User: The target is a gp53-like domain-containing protein from Enterobacteriaceae: MSNSGWAKFPLTGGATLIVQWGRWEGGVTSTTYNCDITFPVAFPAACFGVYSSAGVRASNYDYVPSYRTLRQAVSVGYPTKTGANAQFFLDDTLPGNSRMFTWFAIGF

The starting design is a 66-residue minibinder: SLTLQELIKLADDAYNRGDRTALIAIAARIVIALEEIMESGEKERVKLPDGSELYIDGDDITIKKN

The two are predicted to dock like this:
Amino acid sequence: MSNSGWAKFPLTGGATLIVQWGRWEGGVTSTTYNCDITFPVAFPAACFGVYSSAGVRASNYDYVPSYRTLRQAVSVGYPTKTGANAQFFLDDTLPGNSRMFTWFAIGF
Amino acid sequence: SLTLQELIKLADDAYNRGDRTALIAIAARIVIALEEIMESGEKERVKLPDGSELYIDGDDITIKKN
């Protein structure tokens, strides 16, 4: 899957289902770290769900899978038409490492 | 397993009956099916419920109206 994208599926009755996806990547400088999801396109009506999974970039992080004790989570706030606030929770910031999460969003 | 075309038809049905819970679940499966097509590198054509056609070619997704 590319870094981000979207698809629209026109349905009968004039509604269009929109799905969007992406990957946030970055350095994380605290064990509680705020970051944002920006959708590739705005939902015309509403986003009714954003779903995420936290990880690390394998190419930039030699500890995984050798260090299966790493704990991390991402929470995502209530989405708007254009995005959502997200927050990492980590047991360690590990200098210079890239953290990431993948996400997808569903709406109209 | 259901094809992308079948999943989109189910999503249309769920939308038309007002079943948001089903629609969300089906949409999640749509993303998975779409990812599999895009990762395969194969070109795909999918008929949409409104009569238009979805073309998938790698990361490129376009819709053509009839």

How does it sit on the target?

Reply: All structures and binding changes here are computed predictions, not measurements. The binder's second helix lies across hydrophobic strands, meeting target Phe9, Val19, Trp21, Phe48 and Phe104. Its first helix touches target Phe9 and Leu11, with binder Asp12 and Asn16 hydrogen-bonding to target Thr12. Its strands and a loop gather around target Phe9 through Leu11.

User: How does mutating binder Ala11 to Met and Asp12 to Gln change binding?

Reply: Predicted binding stays about the same, so the start remains the running best. In the first helix, Met11 reaches target Phe9 and Leu17, where alanine made little contact, while Gln12 preserves the hydrogen bonds to target Thr12. Binder Asn16 loses its hydrogen bond and Leu23 some packing, possibly offsetting the gain.

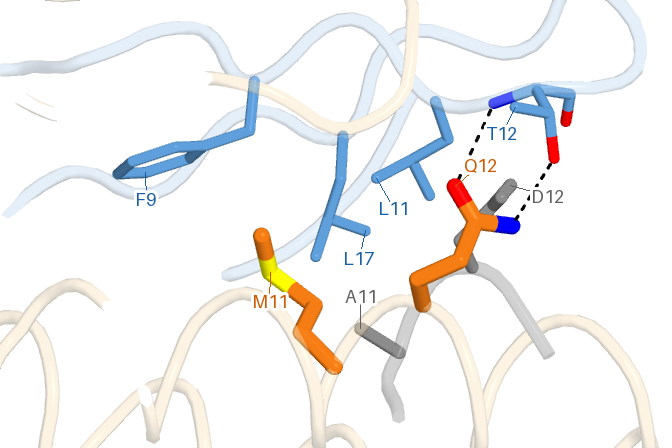
Ala11 to Met and Asp12 to Gln near target Phe9, Leu11, Thr12 and Leu17, with old side chains gray, new ones orange and target residues blue. Dashes in these pictures mark polar contacts in a single prediction; the text follows the consensus of the predictions, so the two can differ.

User: Claim: Leu34 to Ile binds better than the running best. Agree or disagree?

Reply: Disagree; it is predicted to be about equal, and leucine stays. This second-helix position keeps target Trp21 but loses target Phe9. Binder Ile61 gains contact with target Trp21, which may compensate.

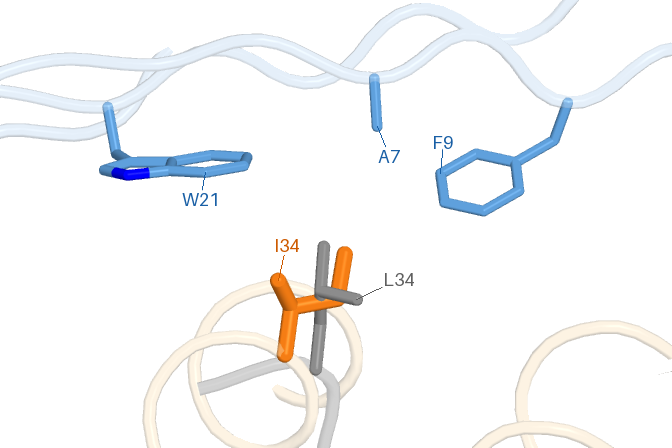
Leu34 to Ile beside target Ala7, Phe9 and Trp21.

User: Does Val31 to Tyr tend to improve or spoil binding?

Reply: It is predicted to improve it and becomes the running best. Valine, in the second helix, touched only target Val19; tyrosine also reaches target Met1, Trp21 and Phe104. The ring probably covers hydrophobic surface that valine left open. Binder Met38 also meets target Met1, and binder Asp59 hydrogen-bonds to the backbone of target Ser2.

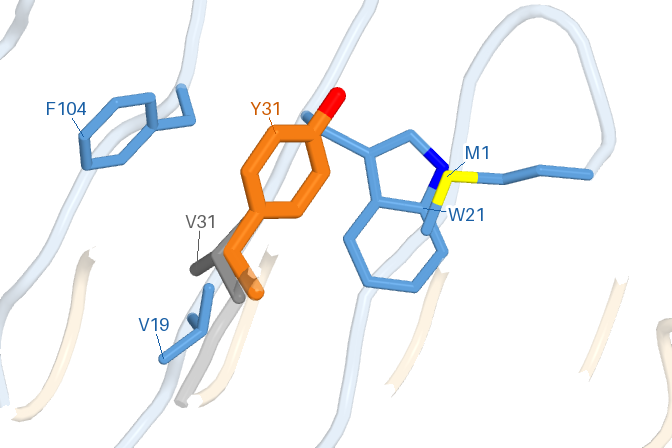
Val31 to Tyr with target Met1, Val19, Trp21 and Phe104.

User: Categorise Ile8 to Arg: affinity-enhancing, affinity-reducing or affinity-neutral.

Reply: Strongly affinity-reducing in the prediction, so it is dropped. Isoleucine in the first helix rested against target Phe9, whereas arginine yields no reliable bound arrangement. A long, charged side chain probably suits this nonpolar spot poorly.

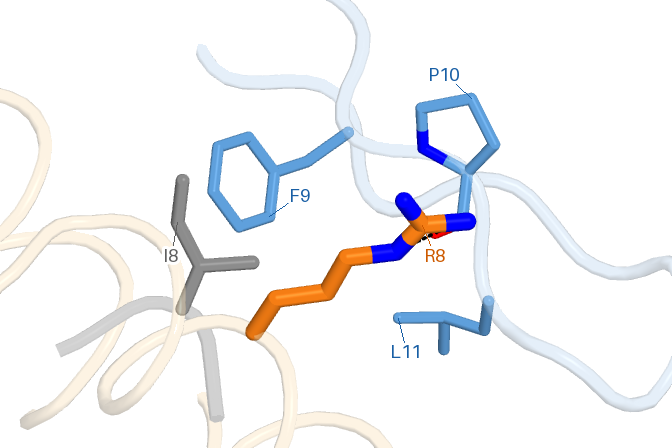
Ile8 to Arg near target Phe9, Pro10 and Leu11.

User: What does Ile8 to Val do to binding?

Reply: It boosts predicted binding and is carried forward with Tyr31. Valine keeps the contact with target Phe9, and binder Tyr15 gains one with target Gly13. A smaller hydrophobic group may let the helix settle better, though the contacts hardly establish that.

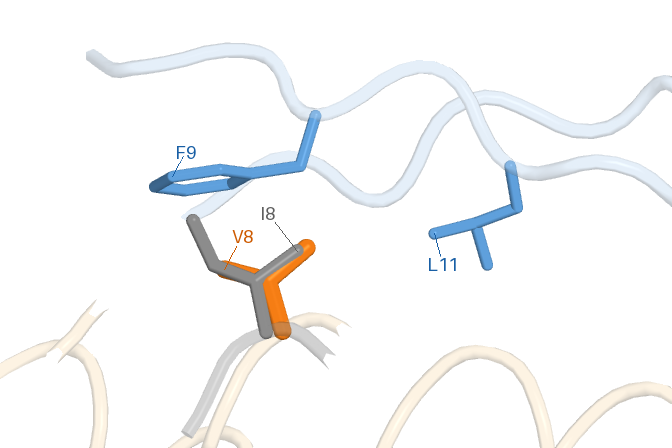
Ile8 to Val beside target Phe9 and Leu11.

User: Claim: Glu35 to Pro beats the running best. Agree or disagree?

Reply: Disagree; it is predicted to bind worse and is discarded. Both side chains touch target Met1, while binder Leu34 loses target Phe9. The likelier cause is the backbone: proline lacks the amide hydrogen that helical bonding needs and may distort the second helix.

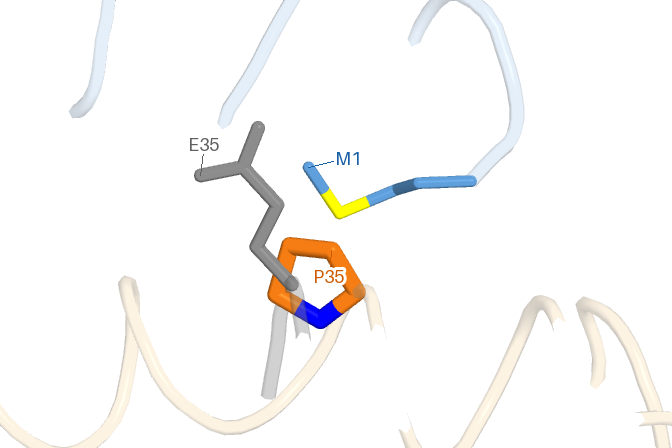
Glu35 to Pro next to target Met1.

User: Do Ile24 to Asp and Tyr31 to Val together improve or spoil binding?

Reply: They are predicted to spoil it badly, and neither is kept. Val31 retains target Val19 and Phe104 but gives up target Met1 and Trp21. On the same helix, Asp24 gains a hydrogen bond to target Tyr51, yet places a charge against target Ile106 and Phe48, the latter isoleucine's former partner. Both the missing ring and the charge could hurt; this step cannot separate them.

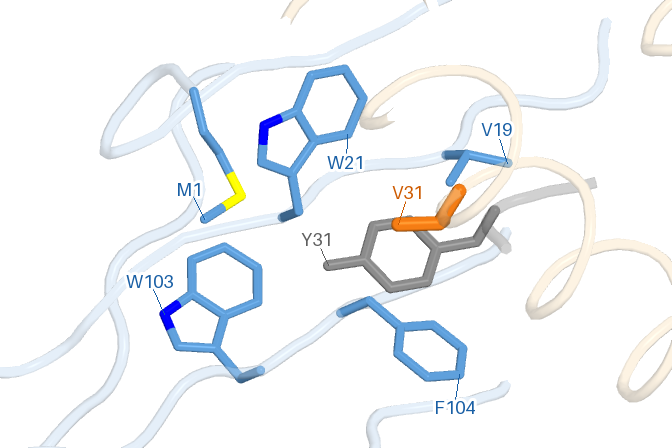
Tyr31 to Val among target Met1, Val19, Trp21 and Phe104.

User: Is Asp12 to Tyr affinity-enhancing, affinity-reducing or affinity-neutral?

Reply: Sharply affinity-reducing, as modelled, so aspartate stays. It lay against target Leu11 and hydrogen-bonded to the backbone and side chain of target Thr12. With tyrosine the binder cannot be placed with confidence, suggesting that a bulky ring disrupts this polar fit.

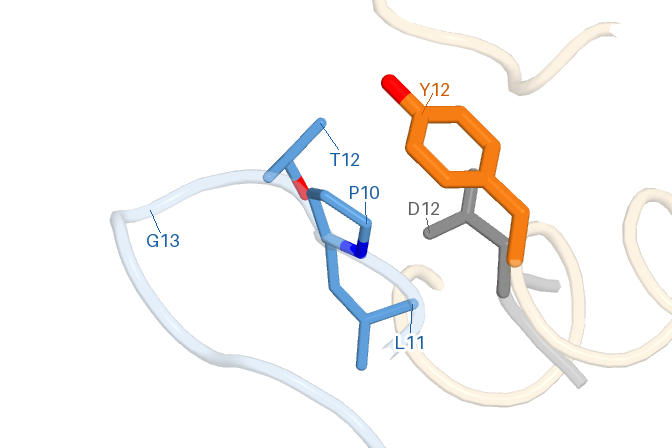
Asp12 to Tyr near target Pro10, Leu11, Thr12 and Gly13.

User: Explain briefly how Leu34 to Met with Glu39 to Val changes binding.

Reply: The pair erodes predicted binding and is set aside. In the second helix, Met34 adds target Ala7 and Trp21 to leucine's contact with Phe9. Val39, however, only grazes target Met1, whose backbone glutamate hydrogen-bonds to, and binder Met38 loses that residue too. The looser hold on the target's N-terminus may outweigh the added packing, though neither mutation is tested alone.

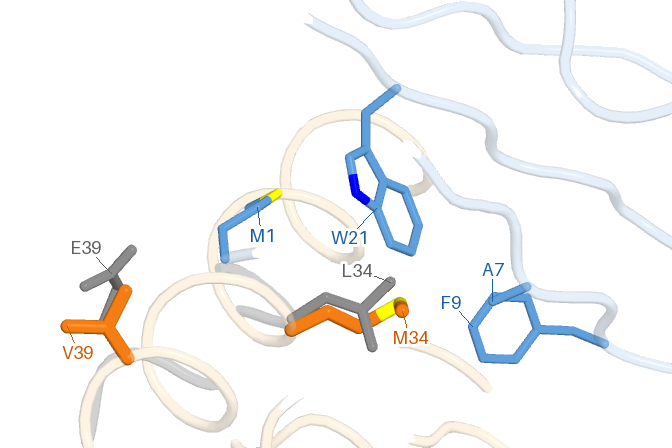
Leu34 to Met and Glu39 to Val with target Met1, Ala7, Phe9 and Trp21.

User: Claim: Asp12 to Thr makes a better binder than the running best. Agree or disagree?

Reply: Disagree; it is predicted to bind far worse and is rejected. Threonine still touches target Leu11 and Thr12, but the hydrogen bonds from binder positions 12 and 16 vanish. The earlier Gln12 variant holds level while keeping those from position 12 and losing the one from 16, so position 12's appear to matter more.

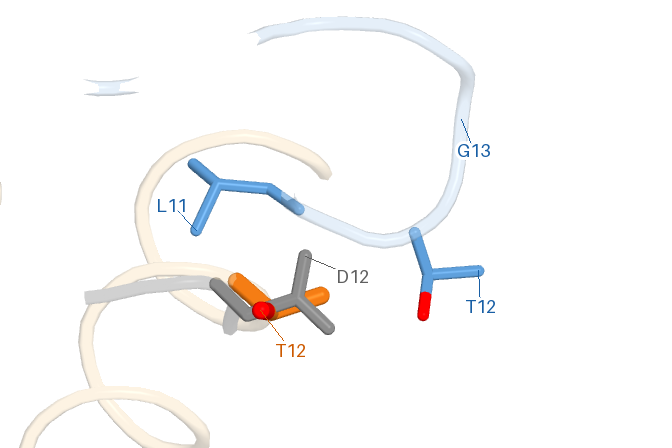
Asp12 to Thr beside target Leu11, Thr12 and Gly13.

User: Does Asp50 to Met tend to improve or spoil binding?

Reply: It seems to do neither in the prediction, and the running best stands. From a binder loop, aspartate touches target Pro10, while methionine extends to Leu11 and Thr12 as well. Binder Asn16 also gains a hydrogen bond to the backbone of target Gly13. The contacts do not explain why these additions bring no benefit.

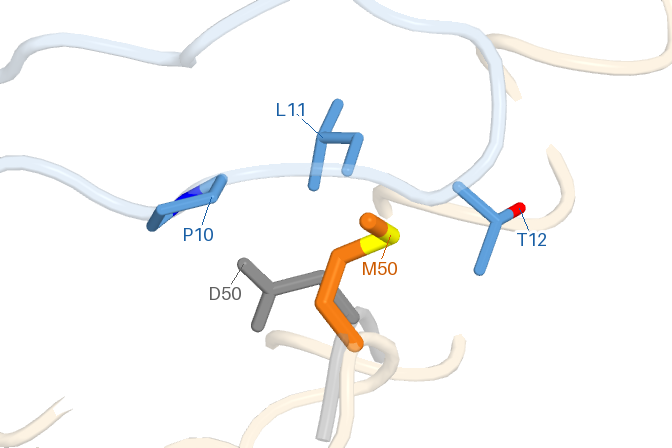
Asp50 to Met near target Pro10, Leu11 and Thr12.

User: Categorise Glu35 to Arg: does it enhance affinity, reduce it or leave it alone?

Reply: It is predicted to enhance affinity, and it joins Val8 and Tyr31. This second-helix side chain switches from target Met1 to Trp21. Arginine's flat, positive end can sit favorably against an aromatic ring, which may account for the gain. That comes despite binder Tyr31, Leu34 and Asp50 easing away from target Met1, Phe9 and Pro10, respectively.

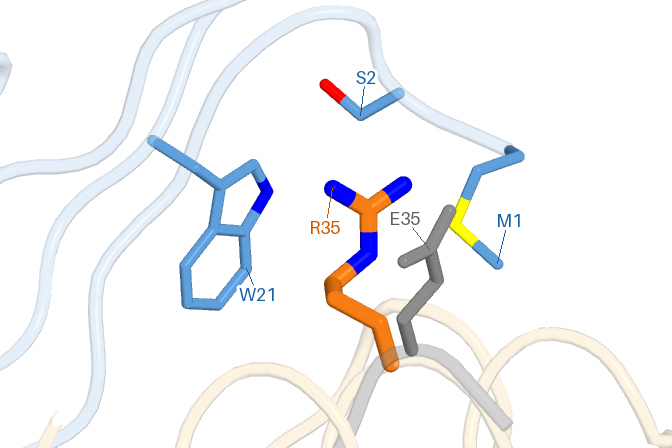
Glu35 to Arg with target Met1, Ser2 and Trp21.

User: How does Asp50 to Trp change binding?

Reply: It erodes modelled binding, so aspartate remains. In the running best, this loop residue only brushes target Pro10 and Thr12. Tryptophan presses against Thr12, and the binder's strands trade contacts, gaining target Phe9 and Trp21 while Ile61 loses target Ala7 and Ile63 loses target Pro10. Since flexible methionine is tolerated here, the large rigid ring may be the difficulty.

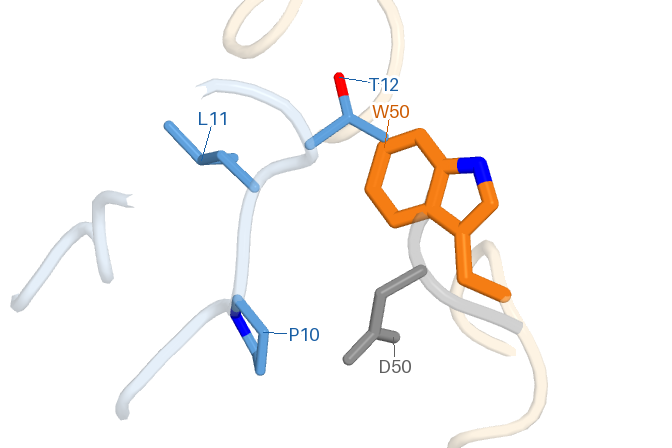
Asp50 to Trp beside target Pro10, Leu11 and Thr12.

User: Claim: Ile63 to Tyr outdoes the running best. Agree or disagree?

Reply: Disagree; computed binding is about equal, and the mutation is not kept. Isoleucine, in the third strand, touches target Lys8 and Pro10. Tyrosine stays on Lys8 and hydrogen-bonds to its backbone but leaves Pro10. Binder Asp50 regains target Pro10 while binder Ile61 loses target Ala7, so the exchanges may simply cancel.

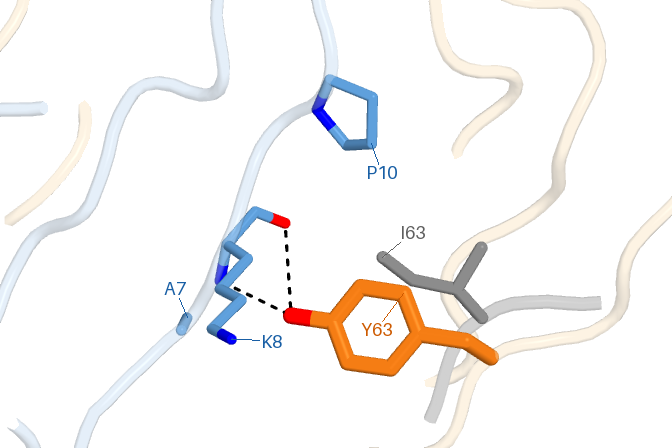
Ile63 to Tyr near target Ala7, Lys8 and Pro10.

User: Would Leu54 to Met improve binding or spoil it?

Reply: It is expected to do neither, and leucine stays. Both side chains reach from the second strand to target Phe9, suggesting that either nonpolar group serves. Binder Ile61 loses target Ala7 at no evident cost.

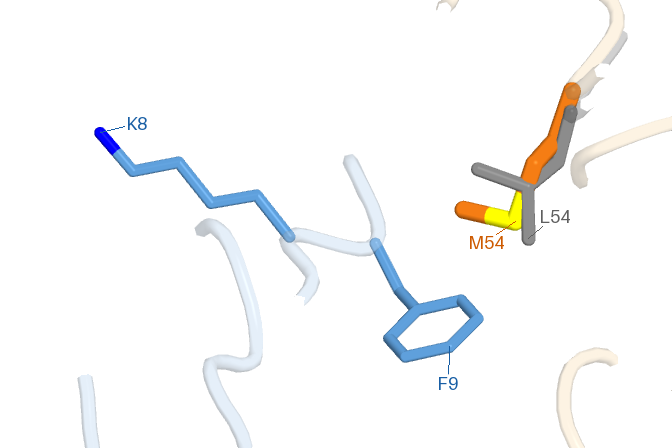
Leu54 to Met next to target Lys8 and Phe9.

User: Is Tyr15 to Phe affinity-enhancing, affinity-reducing or affinity-neutral?

Reply: Affinity-neutral, as predicted, so tyrosine remains. Either ring in this first-helix position meets target Leu11, Gly13, Ala15 and Phe108. The hydroxyl group apparently adds little.

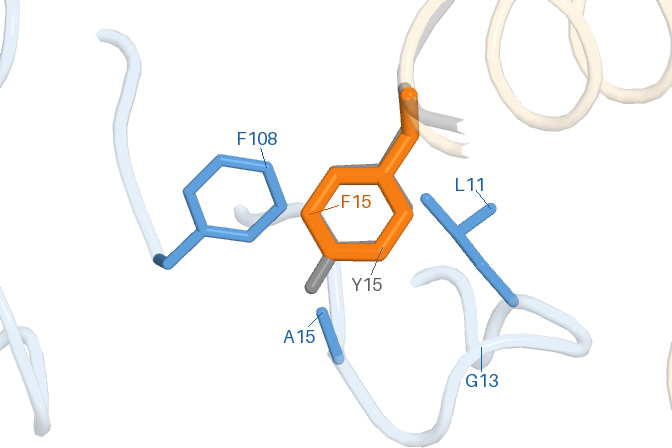
Tyr15 to Phe among target Leu11, Gly13, Ala15 and Phe108.

User: What do Asn16 to Trp and Ile30 to Val together do to binding?

Reply: They boost predicted binding, and both are kept. In the first helix, Trp16 hydrogen-bonds to target Thr12 as asparagine does, adds a bond to its backbone, and lies against target Thr12 and Gly13. In the second, Val30 keeps isoleucine's contact with target Phe9 and adds Leu17. Binder Leu4 and Leu34 pick up target Phe9, and binder Leu23 target Phe48, while binder Tyr15 gives up target Leu11 and Gly13. Fuller coverage of the target's loop and a closer fit on its strands could both help, so neither mutation can take the credit alone.

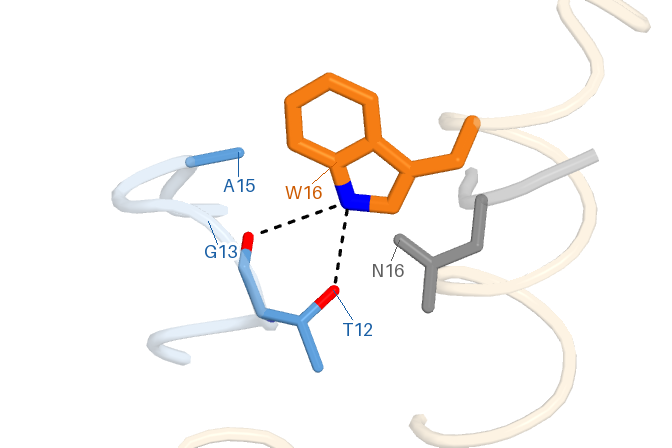
Asn16 to Trp with target Thr12, Gly13 and Ala15.

User: Which design is best overall?

Reply: The one carrying Ile8 to Val, Asn16 to Trp, Ile30 to Val, Val31 to Tyr and Glu35 to Arg. It is predicted to bind far better than the start, and its interface is modelled with confidence. Its sequence is: SLTLQELVKLADDAYWRGDRTALIAIAARVYIALREIMESGEKERVKLPDGSELYIDGDDITIKKN

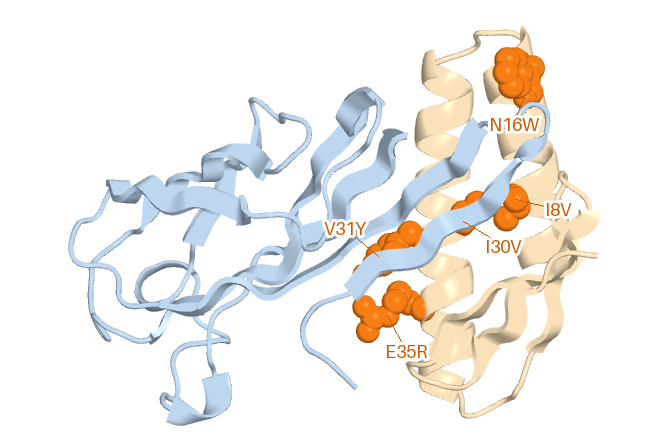
The whole final complex, with the target pale blue, the binder pale orange and the side chains that differ from the start as orange spheres.

User: What does this target want from a binder?

Reply: The predictions favor hydrophobic coverage of its strands together with hydrogen bonds to target Thr12. Binder position 12 needs a side chain that can make those bonds, such as aspartate or apparently glutamine. Position 8 prefers a small nonpolar residue against target Phe9, position 31 an aromatic ring across target Val19, Trp21 and Phe104, and position 35 arginine beside target Trp21. Binder Trp16 and Val30 are favored as a pair. Either tyrosine or phenylalanine serves at 15, and positions 34, 54 and 63 allow some variation among largely nonpolar side chains.

The predictions disfavor arginine at 8, tyrosine or threonine at 12, proline at 35 and tryptophan at 50. Less certainly, because the evidence comes from paired mutations, they also argue against putting a charge at 24, beside target Phe48, or loosening binder Glu39's hold on target Met1.